Varying a minibinder against an S1 RNA-binding domain-containing protein

The target is an S1 RNA-binding domain-containing protein from Actinomycetes: MLSGTVAAIERFGVFVALDEGPEHPVFPGVGFITIPELSWRRLEAASDVVQVGQRVSCEFLQFDTWNGEARLSLRASQPDPFQAFVDGIAVGRTLRGKVTKLVPFGVFVQVADGVEGLVHLRELTGTPSESPEGVVQVGDEVTVVVTEIDRERRRLALSRRQASPGLR

The starting binder is a helical miniprotein of 68 residues: SIEELREYFEELFEELDEEYVRELAAEFLGEGFKDDLKGYTKDALIEFLLSLNLDDWYEIEEKIRERQ

Folding the sequences together gives this model.
Amino acid sequence: MLSGTVAAIERFGVFVALDEGPEHPVFPGVGFITIPELSWRRLEAASDVVQVGQRVSCEFLQFDTWNGEARLSLRASQPDPFQAFVDGIAVGRTLRGKVTKLVPFGVFVQVADGVEGLVHLRELTGTPSESPEGVVQVGDEVTVVVTEIDRERRRLALSRRQASPGLR
Amino acid sequence: SIEELREYFEELFEELDEEYVRELAAEFLGEGFKDDLKGYTKDALIEFLLSLNLDDWYEIEEKIRERQ
């Protein structure tokens, strides 16, 4: 764990002025947190989580092989909400969730804070459909069944069809 | 801006060969989607990747950098 102060917020991430950092041949005392390493939750901007001048405690990950920057993580010091959630469920569990995004072959569904799953197009209805736009829309609440738990991708495979066999 | 980032990632993906773009999409989605991706053109696969969230774009970029 390393302590420091947020020095700048840029489009690719956040620079941290470290109190005492690992030795760096070019950029001593400076670390960088990429957008994904700021939070386990989805973000629209780095300023949702931190601001310039804020004191932070970060985990050192590694020196970047491309530019030599010390790469840090703010989220690594926090419990992963996905792992905690799935520790309490199993394949076959029925959940309720909200549709967050449509893609050509499926629908993303948030089932808890920091926990999302993906419903394949073939698992969306009991009848074939060429696209999700004719079946659901962003913001809809849906009932789904967990068909697979992918801890590495931090995502659930979900089926809306299996949750209500009579759905069209 | 988000639009400038979208253009950056679009150019990044366009420089890759089609089969690698398909692999990136498959790795992101999972094994259950591999067959669905066989029917998509490179442009369609890139549009899919660009439809994802900002943190997904950075995660995919890290995969690209690891290969190189």

The target site has a hydrophobic patch formed by strand residues V103, F108 and L118 and loop residues P104 and F105. Around it lie K101, H120, R122, R153 and R155, while a second patch includes R11, F12, I35 and P36. None of these binders has been made or assayed, so all structures and outcomes are computed. Each step puts one mutation into the working design, the best binder so far.

We begin with D to T at position 36, in helix 3. The aspartate hydrogen-bonds to target H120 and forms a salt bridge with R122. The mutation leaves predicted affinity about unchanged and is not kept. Threonine loses the bridge but retains the hydrogen bond, which may be enough here.

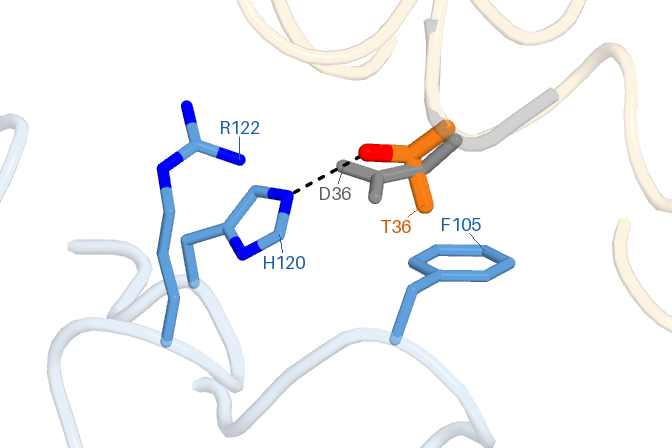
D to T at position 36, with the old side chain gray, the new one orange, and target F105, H120 and R122 blue. Here and below, any dashes link polar atoms that lie close in one sampled model; some don't hold up in repeat predictions, and the text doesn't count them.

Next is L to G at position 54, in helix 5, where leucine rests against target I35. On this prediction, the mutation would make binding weaker, so leucine stays. Glycine makes no lasting target contact, and its flexibility may also loosen the helix.

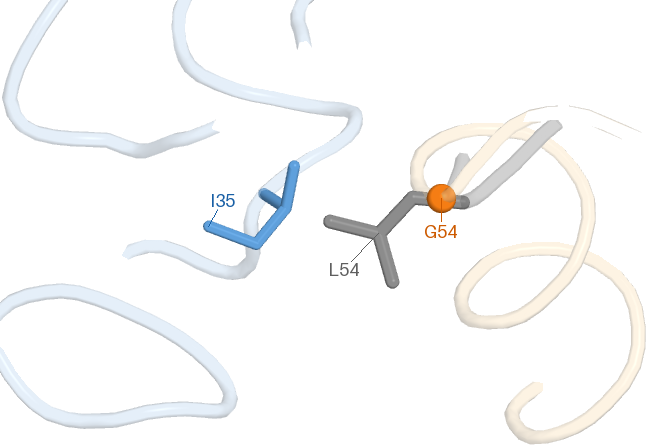
L to G at position 54, beside target I35.

F to Y at position 33 alters a helix 3 ring that touches target F105, L118 and H120. Of the two designs, the variant is by far the better predicted binder, and it becomes the working design. Tyrosine lies against target H120 and R122, and the whole binder shifts. Binder I2 gains a backbone hydrogen bond with target E44 and binder L5 reaches target I35, while binder F28 leaves target F108 and R155. The hydroxyl-bearing ring may suit the polar rim of the patch, though the gain could come from the wider rearrangement.

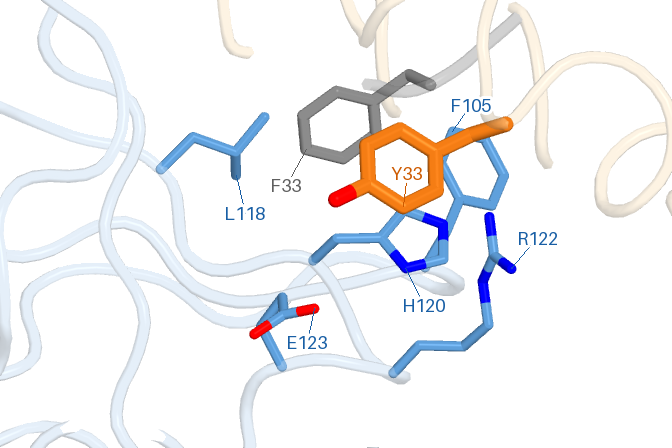
F to Y at position 33, with target F105, L118, H120, R122 and E123.

In helix 2, E to Q at position 27 neutralizes a glutamate that pairs with target R153. Modelled binding is essentially unaffected, and glutamate stays. Only the backbone hydrogen bond to that arginine survives, suggesting that the salt bridge adds little.

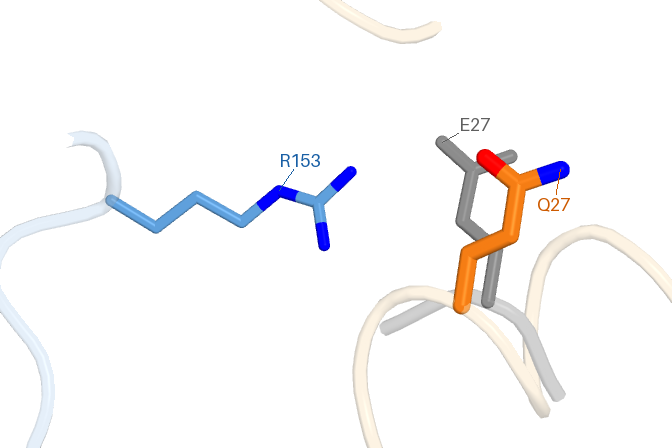
E to Q at position 27, beside target R153.

S to T at position 1 changes a terminal residue that only grazes target E44. This lowers predicted affinity, so serine remains. Threonine brushes target E44 and A45, contacts too faint to explain the loss.

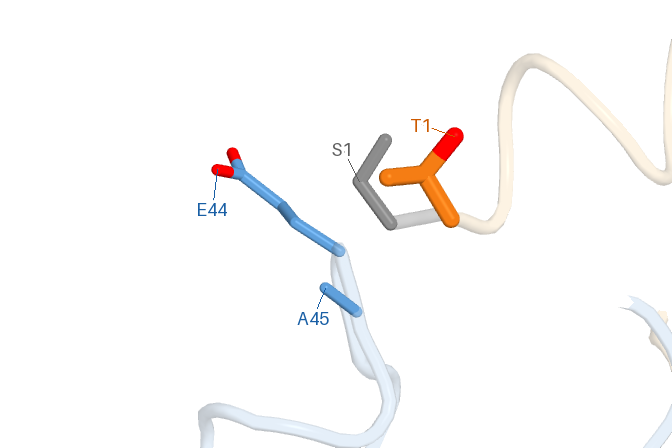
S to T at position 1, near target E44 and A45.

In helix 4, S to V at position 51 replaces a serine lying against target F108. Binding is expected to be little different, and valine is set aside. It adds contact with target K101 and V103 and a backbone hydrogen bond to K101, so touching more residues does not guarantee a gain.

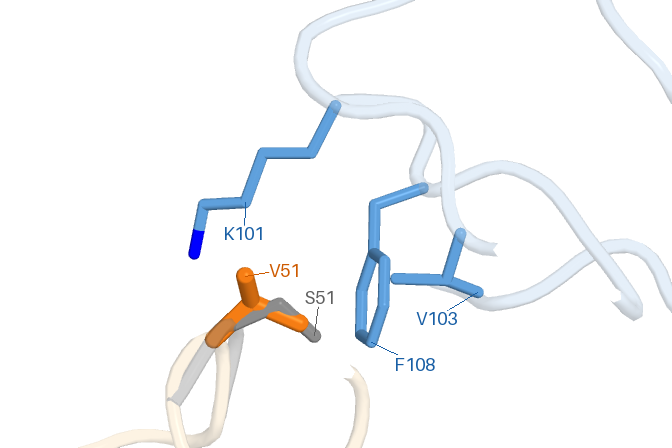
S to V at position 51, with target K101, V103 and F108.

D to A at position 36 removes the aspartate that now leans on target H120 and R122 and pairs with the arginine's charge. Between the two, the prediction strongly favors the working design. Alanine only skims target R122. Binder R65 also loses its salt bridge to target D64, but that happens with the tolerated threonine too. A polar group able to engage this rim seems to matter, although the threonine result comes from before the binder's shift.

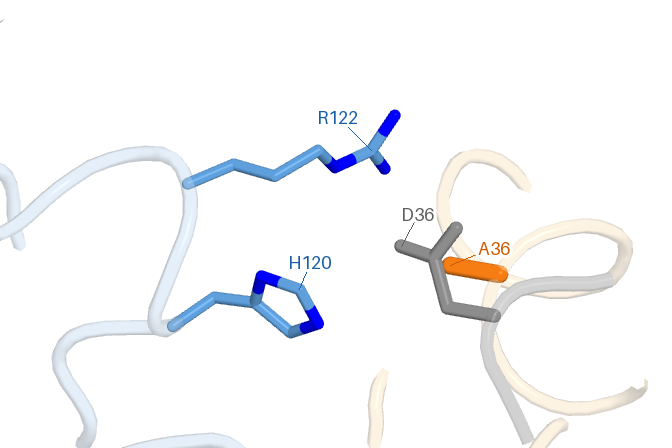
D to A at position 36, with target H120 and R122.

F to V at position 28 shrinks a helix 2 side chain resting on target R153. Computed binding suffers, and phenylalanine stays. Valine touches target R155 instead, and binder E27 loses its salt bridge to target R153. A broad ring probably supports that arginine better than a short branch does.

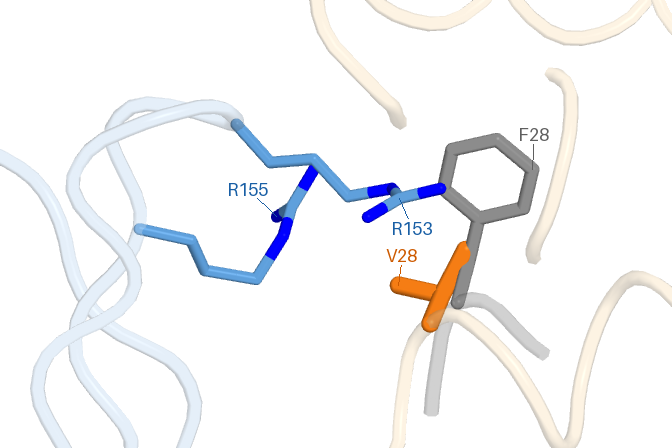
F to V at position 28, with target R153 and R155.

G to S at position 32, in helix 3, adds a side chain where the backbone hydrogen-bonds to target R122. Predicted affinity holds about level, so glycine remains. Serine makes the same bond, which needs no particular side chain.

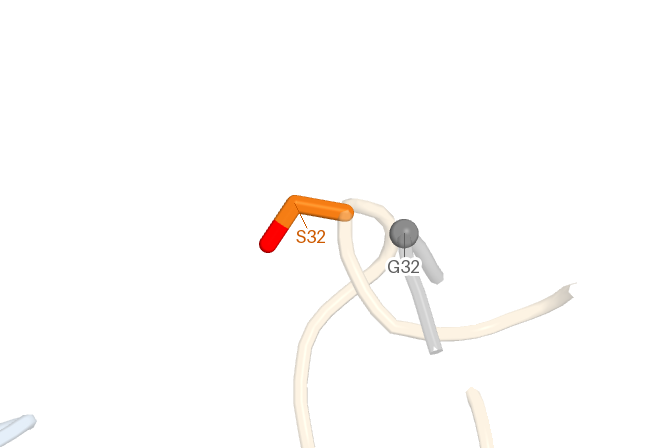
G to S at position 32, with no target residue near enough to draw.

F to D at position 28 puts a negative charge in place of the ring against target R153. By this calculation, binding would weaken, and the mutation is dropped. Aspartate forms salt bridges with target R153 and R155, while binder E27 loses its own. As with valine, the likely cost is the missing ring, which charge pairing does not appear to repay.

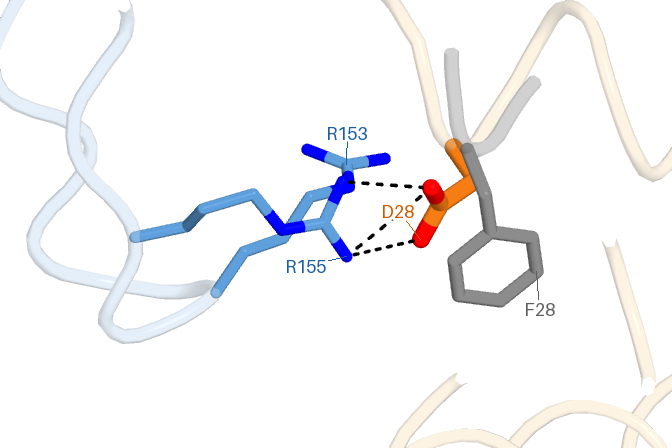
F to D at position 28, with target R153 and R155.

Y to I at position 40 changes a loop tyrosine that covers target P104 and F105 and hydrogen-bonds to the proline's backbone. The better predicted binder of the pair is the working design. Isoleucine holds only target F105, and is probably too short to span both residues.

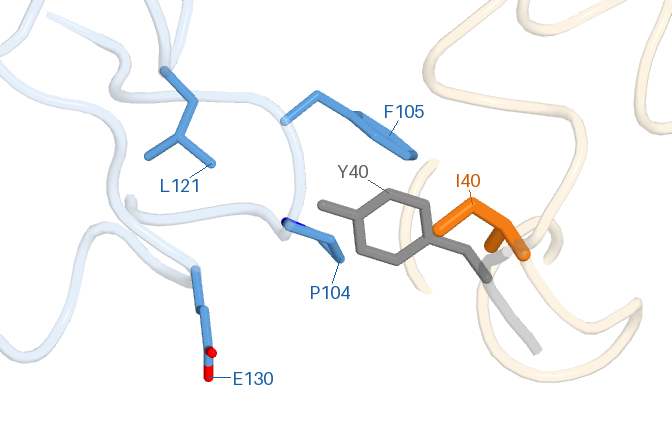
Y to I at position 40, with target P104, F105, L121 and E130.

A to E at position 44 lengthens a helix 4 residue that touches target P104. In the model, binding is much the same, and alanine stays. Glutamate keeps that contact, with its charge presumably facing solvent.

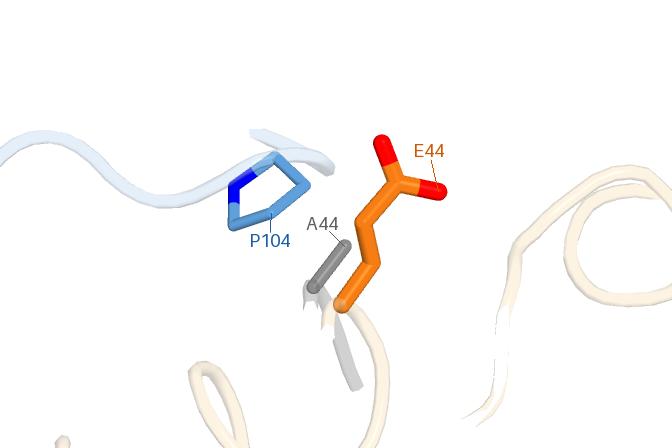
A to E at position 44, beside target P104.

L to M at position 29, in helix 2, replaces a leucine nestled among target F105, L118 and H120. The mutation raises predicted affinity and joins the working design. Methionine touches the same residues, while binder F48 gains target V103 and binder L52 gains target F108. Its flexible, unbranched chain may let these neighbors settle onto the hydrophobic patch.

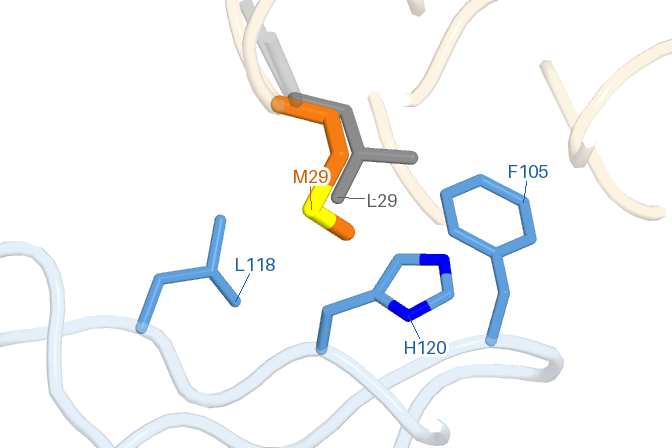
L to M at position 29, with target F105, L118 and H120.

Y to L at position 40 again replaces the ring over target P104 and F105. On this prediction, binding would be far weaker, so tyrosine stays. Leucine still touches both, so the local contacts do not explain the size of the loss, though elsewhere binder E27 loosens its hold on target R153. Together with isoleucine, this suggests that an aliphatic chain cannot match tyrosine's flat ring or its hydroxyl.

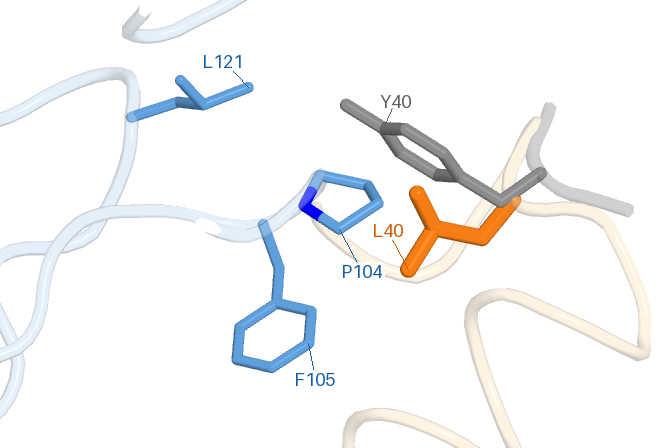
Y to L at position 40, with target P104, F105 and L121.

S to A at position 51 trims a serine that touches target F108 and now makes a backbone hydrogen bond to K101. Of the two designs, the variant is predicted to bind better, and it is carried forward. Alanine keeps both contacts. Shedding a hydroxyl beside a hydrophobic ring may help, and valine's extra bulk may have cancelled that benefit in the earlier working design.

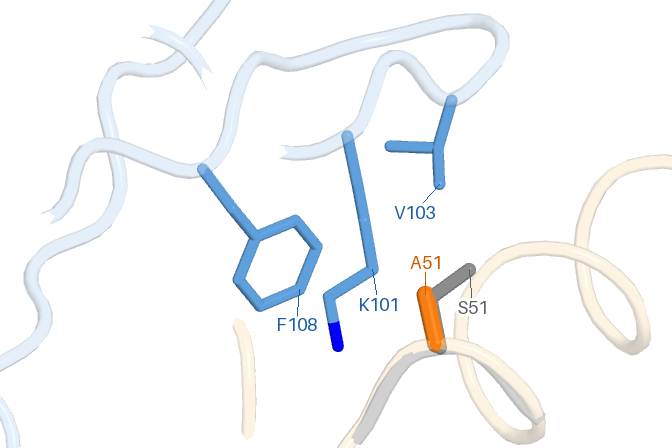
S to A at position 51, with target K101, V103 and F108.

G to A at position 32 changes a glycine that now lies just within reach of target R122. Expected binding hardly moves, and glycine is retained. Alanine has no stable target contact, consistent with a position at the edge of the interface.

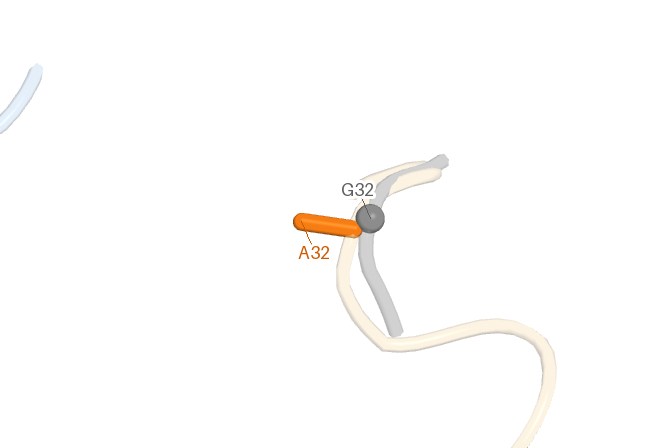
G to A at position 32, with no target residue near enough to draw.

In helix 1, Y to D at position 8 replaces a ring lying on target R11 and F12. This keeps predicted affinity about where it is, so tyrosine remains. Aspartate touches both residues and adds a salt bridge to the arginine, which may offset its smaller surface.

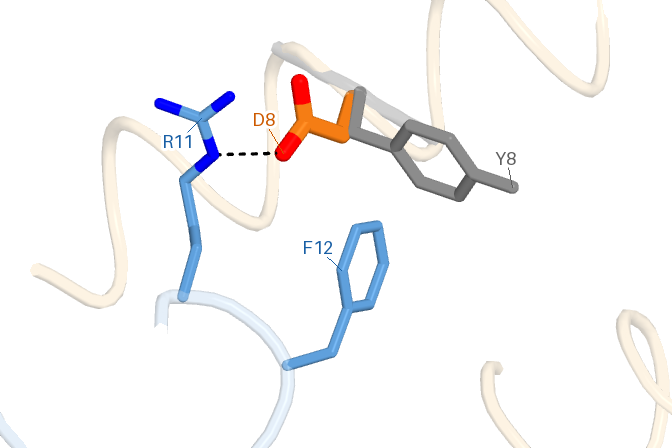
Y to D at position 8, with target R11 and F12.

The best design of the series carries F to Y at position 33, L to M at position 29 and S to A at position 51, and is predicted to bind far better than the start: SIEELREYFEELFEELDEEYVRELAAEFMGEGYKDDLKGYTKDALIEFLLALNLDDWYEIEEKIRERQ

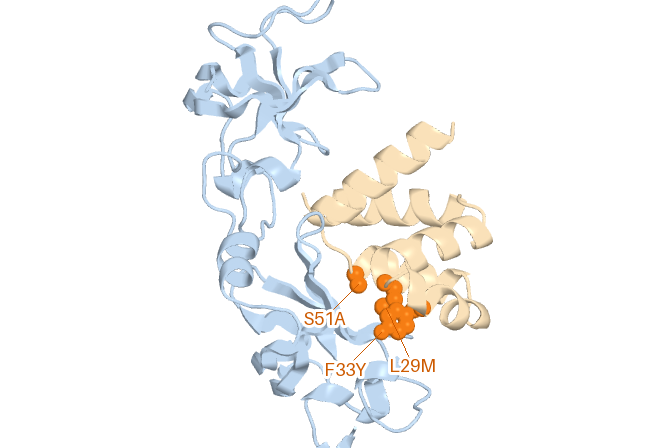
The final complex, with the target pale blue, the binder pale orange, and side chains that differ from the start as orange spheres.

Against this target, the predictions favor a close hydrophobic fit around target F105 and F108. On the binder, that means flexible methionine at 29 and small, nonpolar alanine at 51, alongside the unvaried L37, L45, F48 and L52. At the rim they favor aromatic rings: tyrosine at 33 against target H120 and R122, tyrosine at 40 over target P104 and F105, and phenylalanine at 28 against target R153. They also favor a polar side chain such as aspartate at 36, and leucine at 54 to cover target I35.

Binder positions 8, 27, 32 and 44 tolerate the mutations tried. The predictions argue against aliphatic replacements at 28 or 40, stripping the side chain at 36 or 54 and, for unclear reasons, threonine at 1. Although the site is rich in arginine, they also disfavor trading the ring at 28 for salt bridges.